Designing a minibinder against TsaE

The target is the tRNA threonylcarbamoyladenosine biosynthesis protein TsaE from Bacillaceae.

Target sequence: MSQFQFVSRSTEETMGIAERLGQEAEAGDLFALDGDLGAGKTHFSKGLAKGLGVEAMVNSPTFTILKVYNGRLPFYHIDAYRLDENEEEELGLDEYMDGDGVTAVEWAGNLQTQLPSRRVIITFKRTAEQERELIVCTDNTRFEQIFKEFTD

Starting binder sequence: MMSFEEAKREFRKLLREFWFAVSDLEDLADKGKLNKEKLERFEKEIEEILERMKKVAESIDEDHEEYKERFLKRVEKMINEALKYIEELKKELQ

Here is the predicted structure of the unmutated complex.
């Protein structure tokens, strides 16, 4: 598993990184997003959707847990913030995470099941008012060059 | 009468229908393509999904009562929030 670490200095930079990832993403790719409230997970999800060509307004699916968008591929946006230990299996969320689209899971640390092999785990840490540290762990090699560009 | 495994598969199928319906609704709202007729169709579709879930739950035996009660409470909350959202959209179209 490879690890990358870099800093985003604005919401626009966070979304721009995600947009580049969305442009390269393929079916079965999953972005597991963790970090404190307000750390940039939803902005990252919006950037991914933009990179996939989603034109709809992307917002957190907190009350529905999952929202479906249509771009170059289906985009599945999952918010696991309120999931309890039984809910993930009962709602069948695994069917989307290794399926025909690209998945972004906010609060992925709440998931009980193993993430698929194409997962990209991103942890956001607030380091200043508009500054975020991103720590990326992944075996998915599709995005390595993009992450290296931001690592310095 | 359904086995527990058959019921779980039916619940997941109905949840997929719900999530796709709400996502389609939100897409049309974003594009400004909603009208009263479409809102009424979404409302009916979502209400029917809840009714079908209740019928599936009624077919599960007492050995899984805790699962049934937990699942229905969870999905009813989601569906009622979607219906509330539709009500708000109807007001915007008046």
């Amino acid at each position: 598993m490879s690890q990358f670490q870099f800093v985003s200095r604005s919401t626009e930079e966070t979304m721009g990184i995600a947009e580049r990832l969305g442009q390269e993403a393929e079916a079965g790719d999953l972005f597991a997003l963790d970090g404190d409230l307000g750390a940039g997970k939803t902005h990252f999800s919006k950037g991914l959707a933009k990179g996939l060509g989603v034109e709809a307004m992307v917002n957190s699916p907190t009350f529905t847990i999952l929202k479906v968008y249509n771009g170059r591929l289906p985009f599945y946006h999952i918010d696991a913030y309120r999931l309890d230990e039984n809910e993930e299996e009962e709602l069948g969320l695994d069917e989307y995470m290794d399926g025909d689209g690209v998945t972004a899971v906010e609060w992925a640390g709440n998931l009980q099941t193993q993430l698929p092999s194409r997962r990209v785990i991103i942890t956001f840490k607030r380091t200043a008012e508009q500054e975020r540290e991103l720590i990326v762990c992944t075996d998915n090699t599709r995005f390595e060059q993009i992450f290296k560009e931001f690592t310095d | 009468m359904m086995s527990f495994e058959e019921a779980k598969r039916e619940f997941r199928k109905l949840l997929r229908e719900f999530w796709f319906a709400v996502s389609d609704l939100e897409d049309l709202a974003d594009k400004g393509k909603l009208n009263k007729e479409k809102l009424e169709r979404f409302e009916k579709e979502i209400e029917e999904i809840l009714e079908r879930m209740k019928k599936v739950a009624e077919s599960i035996d007492e050995d899984h009562e805790e699962y049934k009660e937990r699942f229905l409470k969870r999905v009813e909350k989601m569906i009622n929030e979607a219906l509330k959202y539709i009500e708000e959209l109807k007001k915007e179209l008046q």

All structures and binding changes described here are computational predictions, not experimental observations.

The first mutant of the binder is R74Y/K77R, in helix 3. Arg74 lies against target Glu87 and Leu91 and forms salt bridges with target Glu87 and Glu90, while Lys77 has no lasting contact. The pair is expected to help and is kept. Tyr74 still touches target Leu91 and hydrogen-bonds to the backbone of target Thr64, Arg77 pairs with target Glu87, and binder Met78 meets target Phe63. The mutations may divide the work, with the ring covering nonpolar surface and the arginine supplying charge.

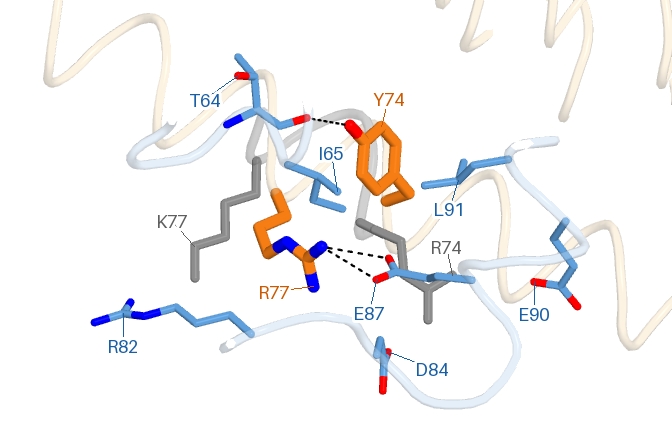
R74Y/K77R, with old side chains gray, new ones orange, and target residues including Thr64, Glu87 and Leu91 blue. Here and below, any dashes link polar atoms that lie close in one sampled model; only those that persist from model to model count as bonds in the text.

L15K/D30V changes helix 1, where Leu15 rests on target Leu91 and Asp30 on target Met57. Relative to the best design so far, this is predicted to destabilize the complex greatly. No reliable bound arrangement emerges. Burying a charged lysine against leucine would be costly, though the valine may also contribute.

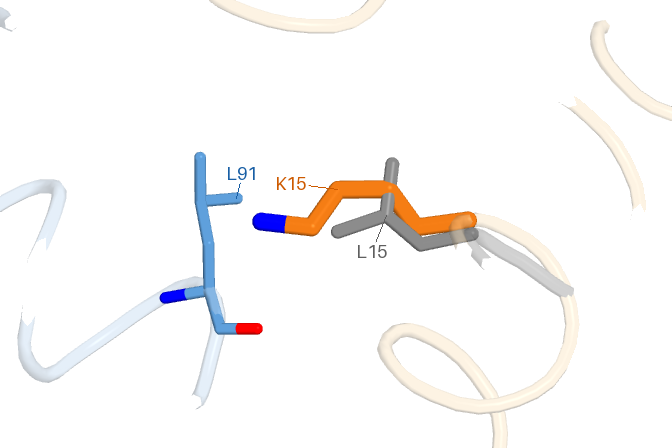
L15K overlaid on the earlier design's pose, beside target Leu91.

W19F/S23Y alters the middle of helix 1. Binder Trp19 touches target Thr64, Leu66, Leu91, Leu93 and Tyr96 and hydrogen-bonds to the Thr64 backbone; binder Ser23 sits against target Val68 and bonds to its backbone. By the model, this mutant is far less likely to bind, and its placement is uncertain. Phenylalanine lacks tryptophan's breadth and ring NH, and tyrosine may be too large for the serine's space.

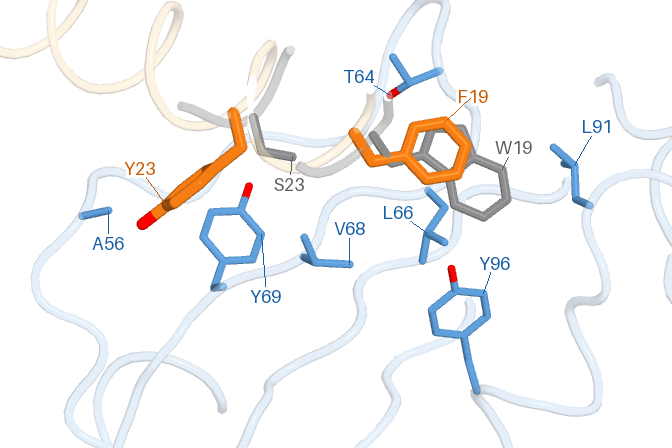
W19F/S23Y with target residues including Thr64, Leu66, Val68, Leu91 and Tyr96.

In F18Q/K31R, also in helix 1, the original Phe18 leans on target Thr64 and Lys31 only grazes target Glu55 and Ala56. The change is expected to hurt. Gln18 makes no persistent contact, and Arg31 merely brushes target Glu55, so lost packing by the ring is the likelier cause.

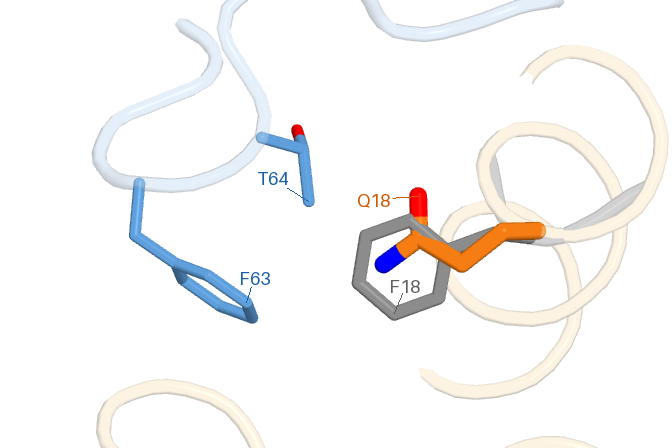
F18Q near target Phe63 and Thr64.

S23T/K73A replaces the serine bonded to target Val68 and a helix 3 lysine paired with target Asp84. It is predicted to be tolerated, without gain, and is not kept. Thr23 preserves the backbone bond and also reaches target Tyr69, binder Arg16 meets target Tyr76, and Ala73 loses the salt bridge. A small hydroxyl side chain seems to suit position 23, although gains and losses could be cancelling.

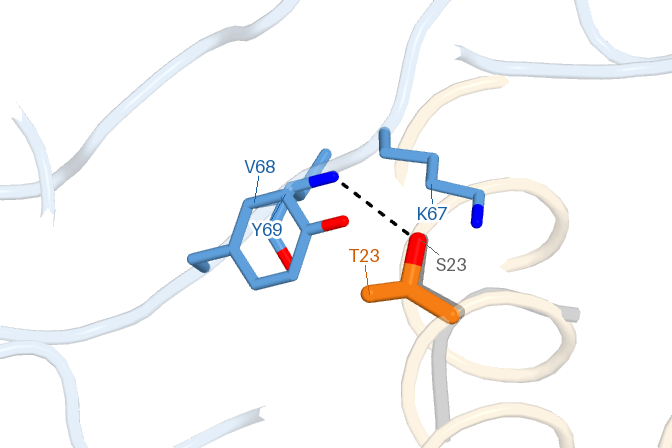
S23T alongside target Lys67, Val68 and Tyr69.

E26M/D27N neutralizes neighboring acids in helix 1: Glu26, which forms a salt bridge with target Lys67, and Asp27, which touches target Ala56. This is predicted to boost binding greatly, and both mutations are carried forward. Met26 lies against target Phe63 and Lys67, while Asn27 contacts target Ala56 and Tyr69 and hydrogen-bonds to the Val68 backbone. Binder Asp30 now pairs with target Lys67, and binder Phe20 reaches target Tyr76, though binder Phe18 loses its packing on target Thr64. Methionine plausibly suits the aromatic surface, and an amide can donate a hydrogen bond where a carboxylate cannot. Their contributions cannot be separated.

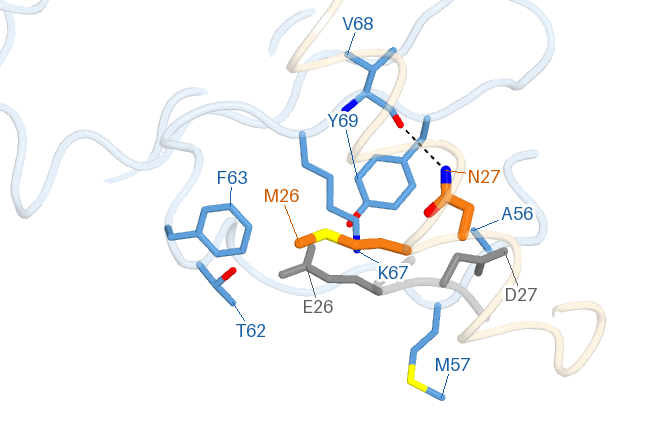
E26M/D27N with target residues including Ala56, Phe63, Lys67, Val68 and Tyr69.

Next comes D30T/R70K. Binder Asp30 touches target Met57 as well as pairing with Lys67, and Arg70, in helix 3, lies along target Asn86 and Glu90, forming a salt bridge with the latter. The mutant is predicted to be very damaging. Lys70 retains that bridge and bonds to the backbone of target Glu85, but Thr30 scarcely reaches the target. Binder Asn27 loses its backbone bond and binder Phe20 leaves target Tyr76. Loosening of helix 1 may be responsible, as may loss of arginine's broad charged group.

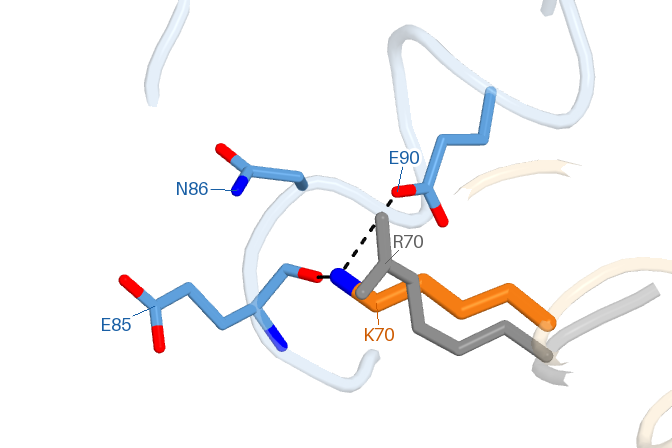
R70K beside target Glu85, Asn86 and Glu90.

F71Y/E81K acts on helix 3, where Phe71 contacts target Glu90 and Glu81 contacts target Phe63. It is predicted to diminish binding. Both contacts survive, and Tyr71 even adds a hydrogen bond to the backbone of target Glu90, so the contacts do not explain the result.

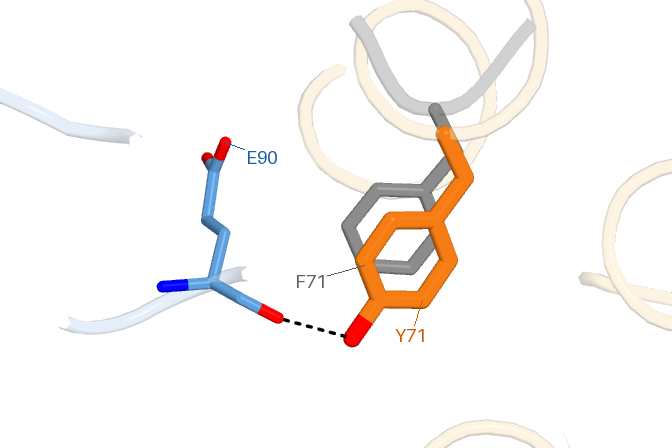
F71Y next to target Glu90.

F20H/H64Y exchanges Phe20, which spans target Val68 and Tyr76 from helix 1, and His64, a binder loop residue with no regular partner. The mutant is less likely to bind, by the model. His20 holds only target Val68, Tyr64 remains unengaged, and binder Arg16 trades a salt bridge with target Asp100 for one with Glu95. The smaller, more polar histidine probably covers this hydrophobic patch less well.

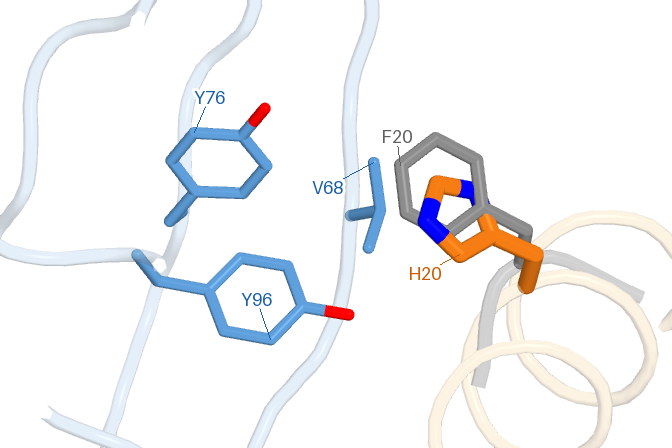
F20H with target Val68, Tyr76 and Tyr96.

L15I/V22T modifies helix 1 where Leu15 meets target Leu91 and Val22 meets target Thr64. The combination is predicted to be advantageous and becomes the best design so far. Ile15 stays on target Leu91, while Thr22 only skims target Thr64. Binder Arg12 gains a salt bridge with target Asp94 as binder Arg16 loses its bridge with target Asp100. A subtle reseating of the helix is possible, but the contacts single out neither mutation.

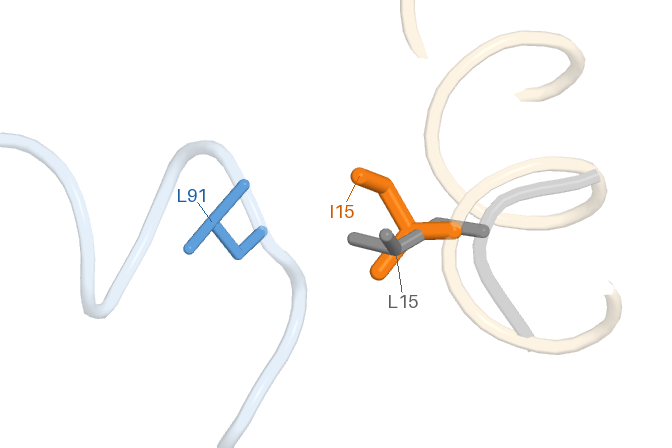
L15I against target Leu91.

S23N/D30H replaces the serine at target Val68 together with Asp30, which by now only brushes target Met57 and Asn59. This is expected to hurt severely, and the model finds no dependable way to dock it. Since threonine is accommodated at position 23 while the tyrosine and asparagine mutants fare badly, space there may be tight, though each came with another mutation.

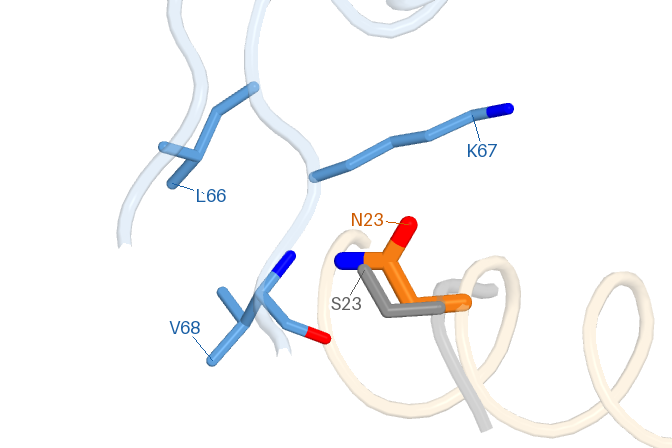
S23N near target Leu66, Lys67 and Val68.

In K31M/E43K, the original Lys31 rests on target Ala56, and Glu43, in helix 2, has no sustained contact. Predicted binding is essentially unchanged, and the mutations are not adopted. Met31 touches the same alanine and Lys43 stays unengaged, suggesting that the contact at position 31 does not need a charge.

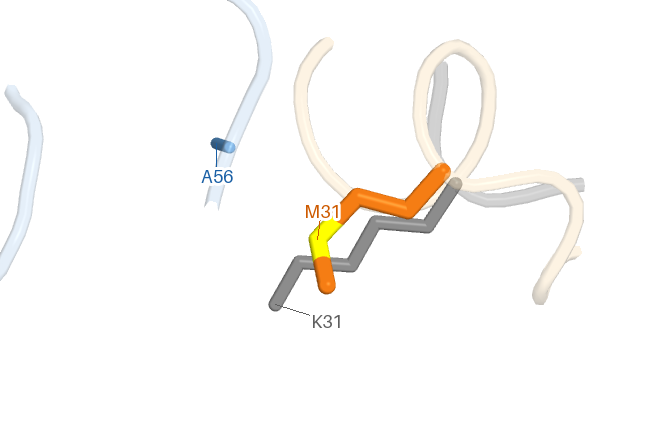
K31M beside target Ala56.

R70H/Y85H puts histidines in helix 3, replacing the arginine paired with target Glu90 and a tyrosine lying on target Phe63. It is predicted to destabilize the complex substantially. Both histidines keep the old neighbors, but His70 offers target Glu90 a hydrogen bond in place of a salt bridge. Binder Arg12 also loses target Asp94, although binder Lys73 pairs with target Asp84 and binder Thr22 settles on target Thr64. Histidine is mostly neutral, so it may suit this acidic stretch poorly; the smaller ring at position 85 could matter too.

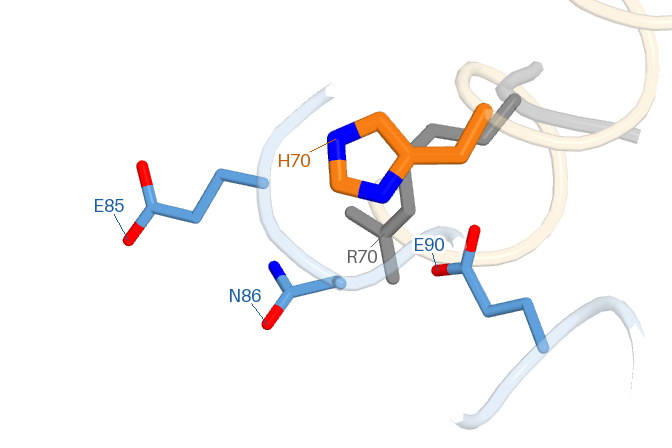
R70H with target Glu85, Asn86 and Glu90.

A7L/K31M changes Ala7, a helix 1 residue without a stable target contact, along with the lysine on target Ala56. It is expected neither to help nor to hurt, and is left behind. Leu7 finds no partner, Met31 keeps the alanine contact, and binder Ser23 additionally touches target Lys67. Hydrophobic bulk that misses the target apparently adds little.

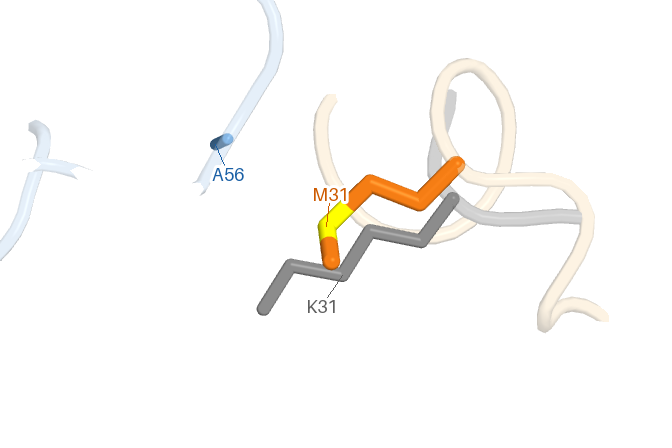
K31M and the target's Ala56.

F18R/K31M combines the same replacement at target Ala56 with a change to binder Phe18, which now only grazes target Phe63 and Thr64. The pair is predicted to be tolerated, leaving the best design so far in place. Arg18 is equally peripheral and Met31 stays on the alanine, while binder Ser23 and Tyr74 pick up target Lys67 and Glu90, respectively. The contrast with F18Q may arise because the ring's packing has already faded in this background.

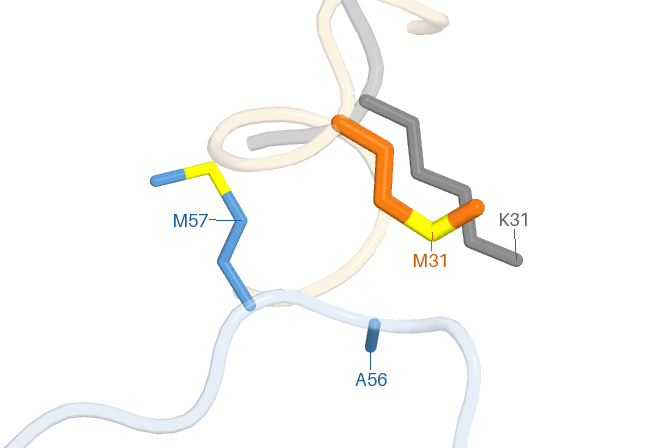
K31M near target Ala56 and Met57.

M26H/R70T replaces the methionine on target Phe63 and Lys67 and the arginine on target Asn86 and Glu90. It is predicted to diminish binding sharply. His26 loses target Phe63, and Thr70 touches target Glu87 and hydrogen-bonds to Glu90 without a salt bridge. Binder Arg12 gives up its bridges to target Glu89 and Asp94 for contacts with Glu90 and Leu91, and target Leu91 meets binder Phe71 but loses binder Trp19. Poorer nonpolar packing and weaker charge pairing may both contribute.

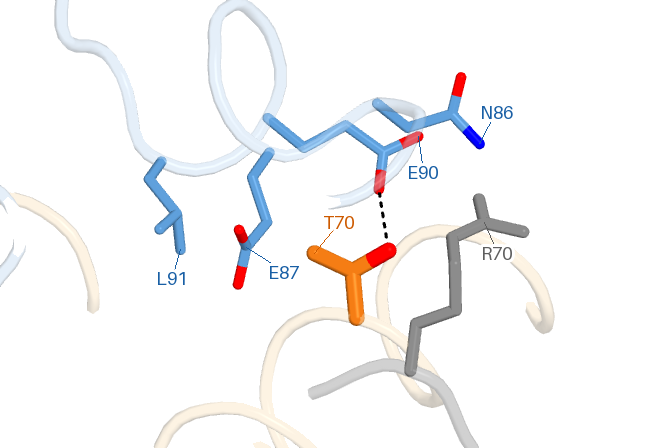
R70T among target Asn86, Glu87, Glu90 and Leu91.

The best design overall carries L15I/V22T/E26M/D27N/R74Y/K77R and, by the model, is far more likely to bind than the starting design.

Final binder sequence: MMSFEEAKREFRKLIREFWFATSDLMNLADKGKLNKEKLERFEKEIEEILERMKKVAESIDEDHEEYKERFLKYVERMINEALKYIEELKKELQ

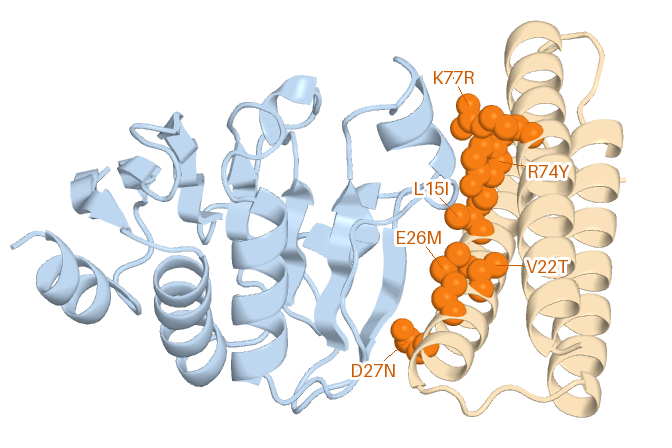
The final complex, with the target pale blue, the binder pale orange, and side chains that differ from the start as orange spheres.

The predictions favor a hydrophobic center on binder helix 1: Trp19 against target Leu66, Leu91, Leu93 and Tyr96 and bonded to the Thr64 backbone, an aliphatic residue at 15 on target Leu91, and phenylalanine at 20 on target Val68. Beside it, they favor a small hydroxyl residue at 23 and asparagine at 27 to engage the target's Val68 backbone, with methionine at 26 joining binder Met78 and Tyr85 around target Phe63. Binder arginines at 12, 70 and 77 complement target Glu87, Glu89, Glu90 and Asp94, while binder Tyr74 helps cover target Leu91.

The predictions argue against charge at binder position 15, smaller rings at 19 or 20, bulk at 23, and replacing Met26, Asp30 or Arg70, although these cautions all rest on paired mutations. Binder positions 7, 31 and 43 appear more forgiving.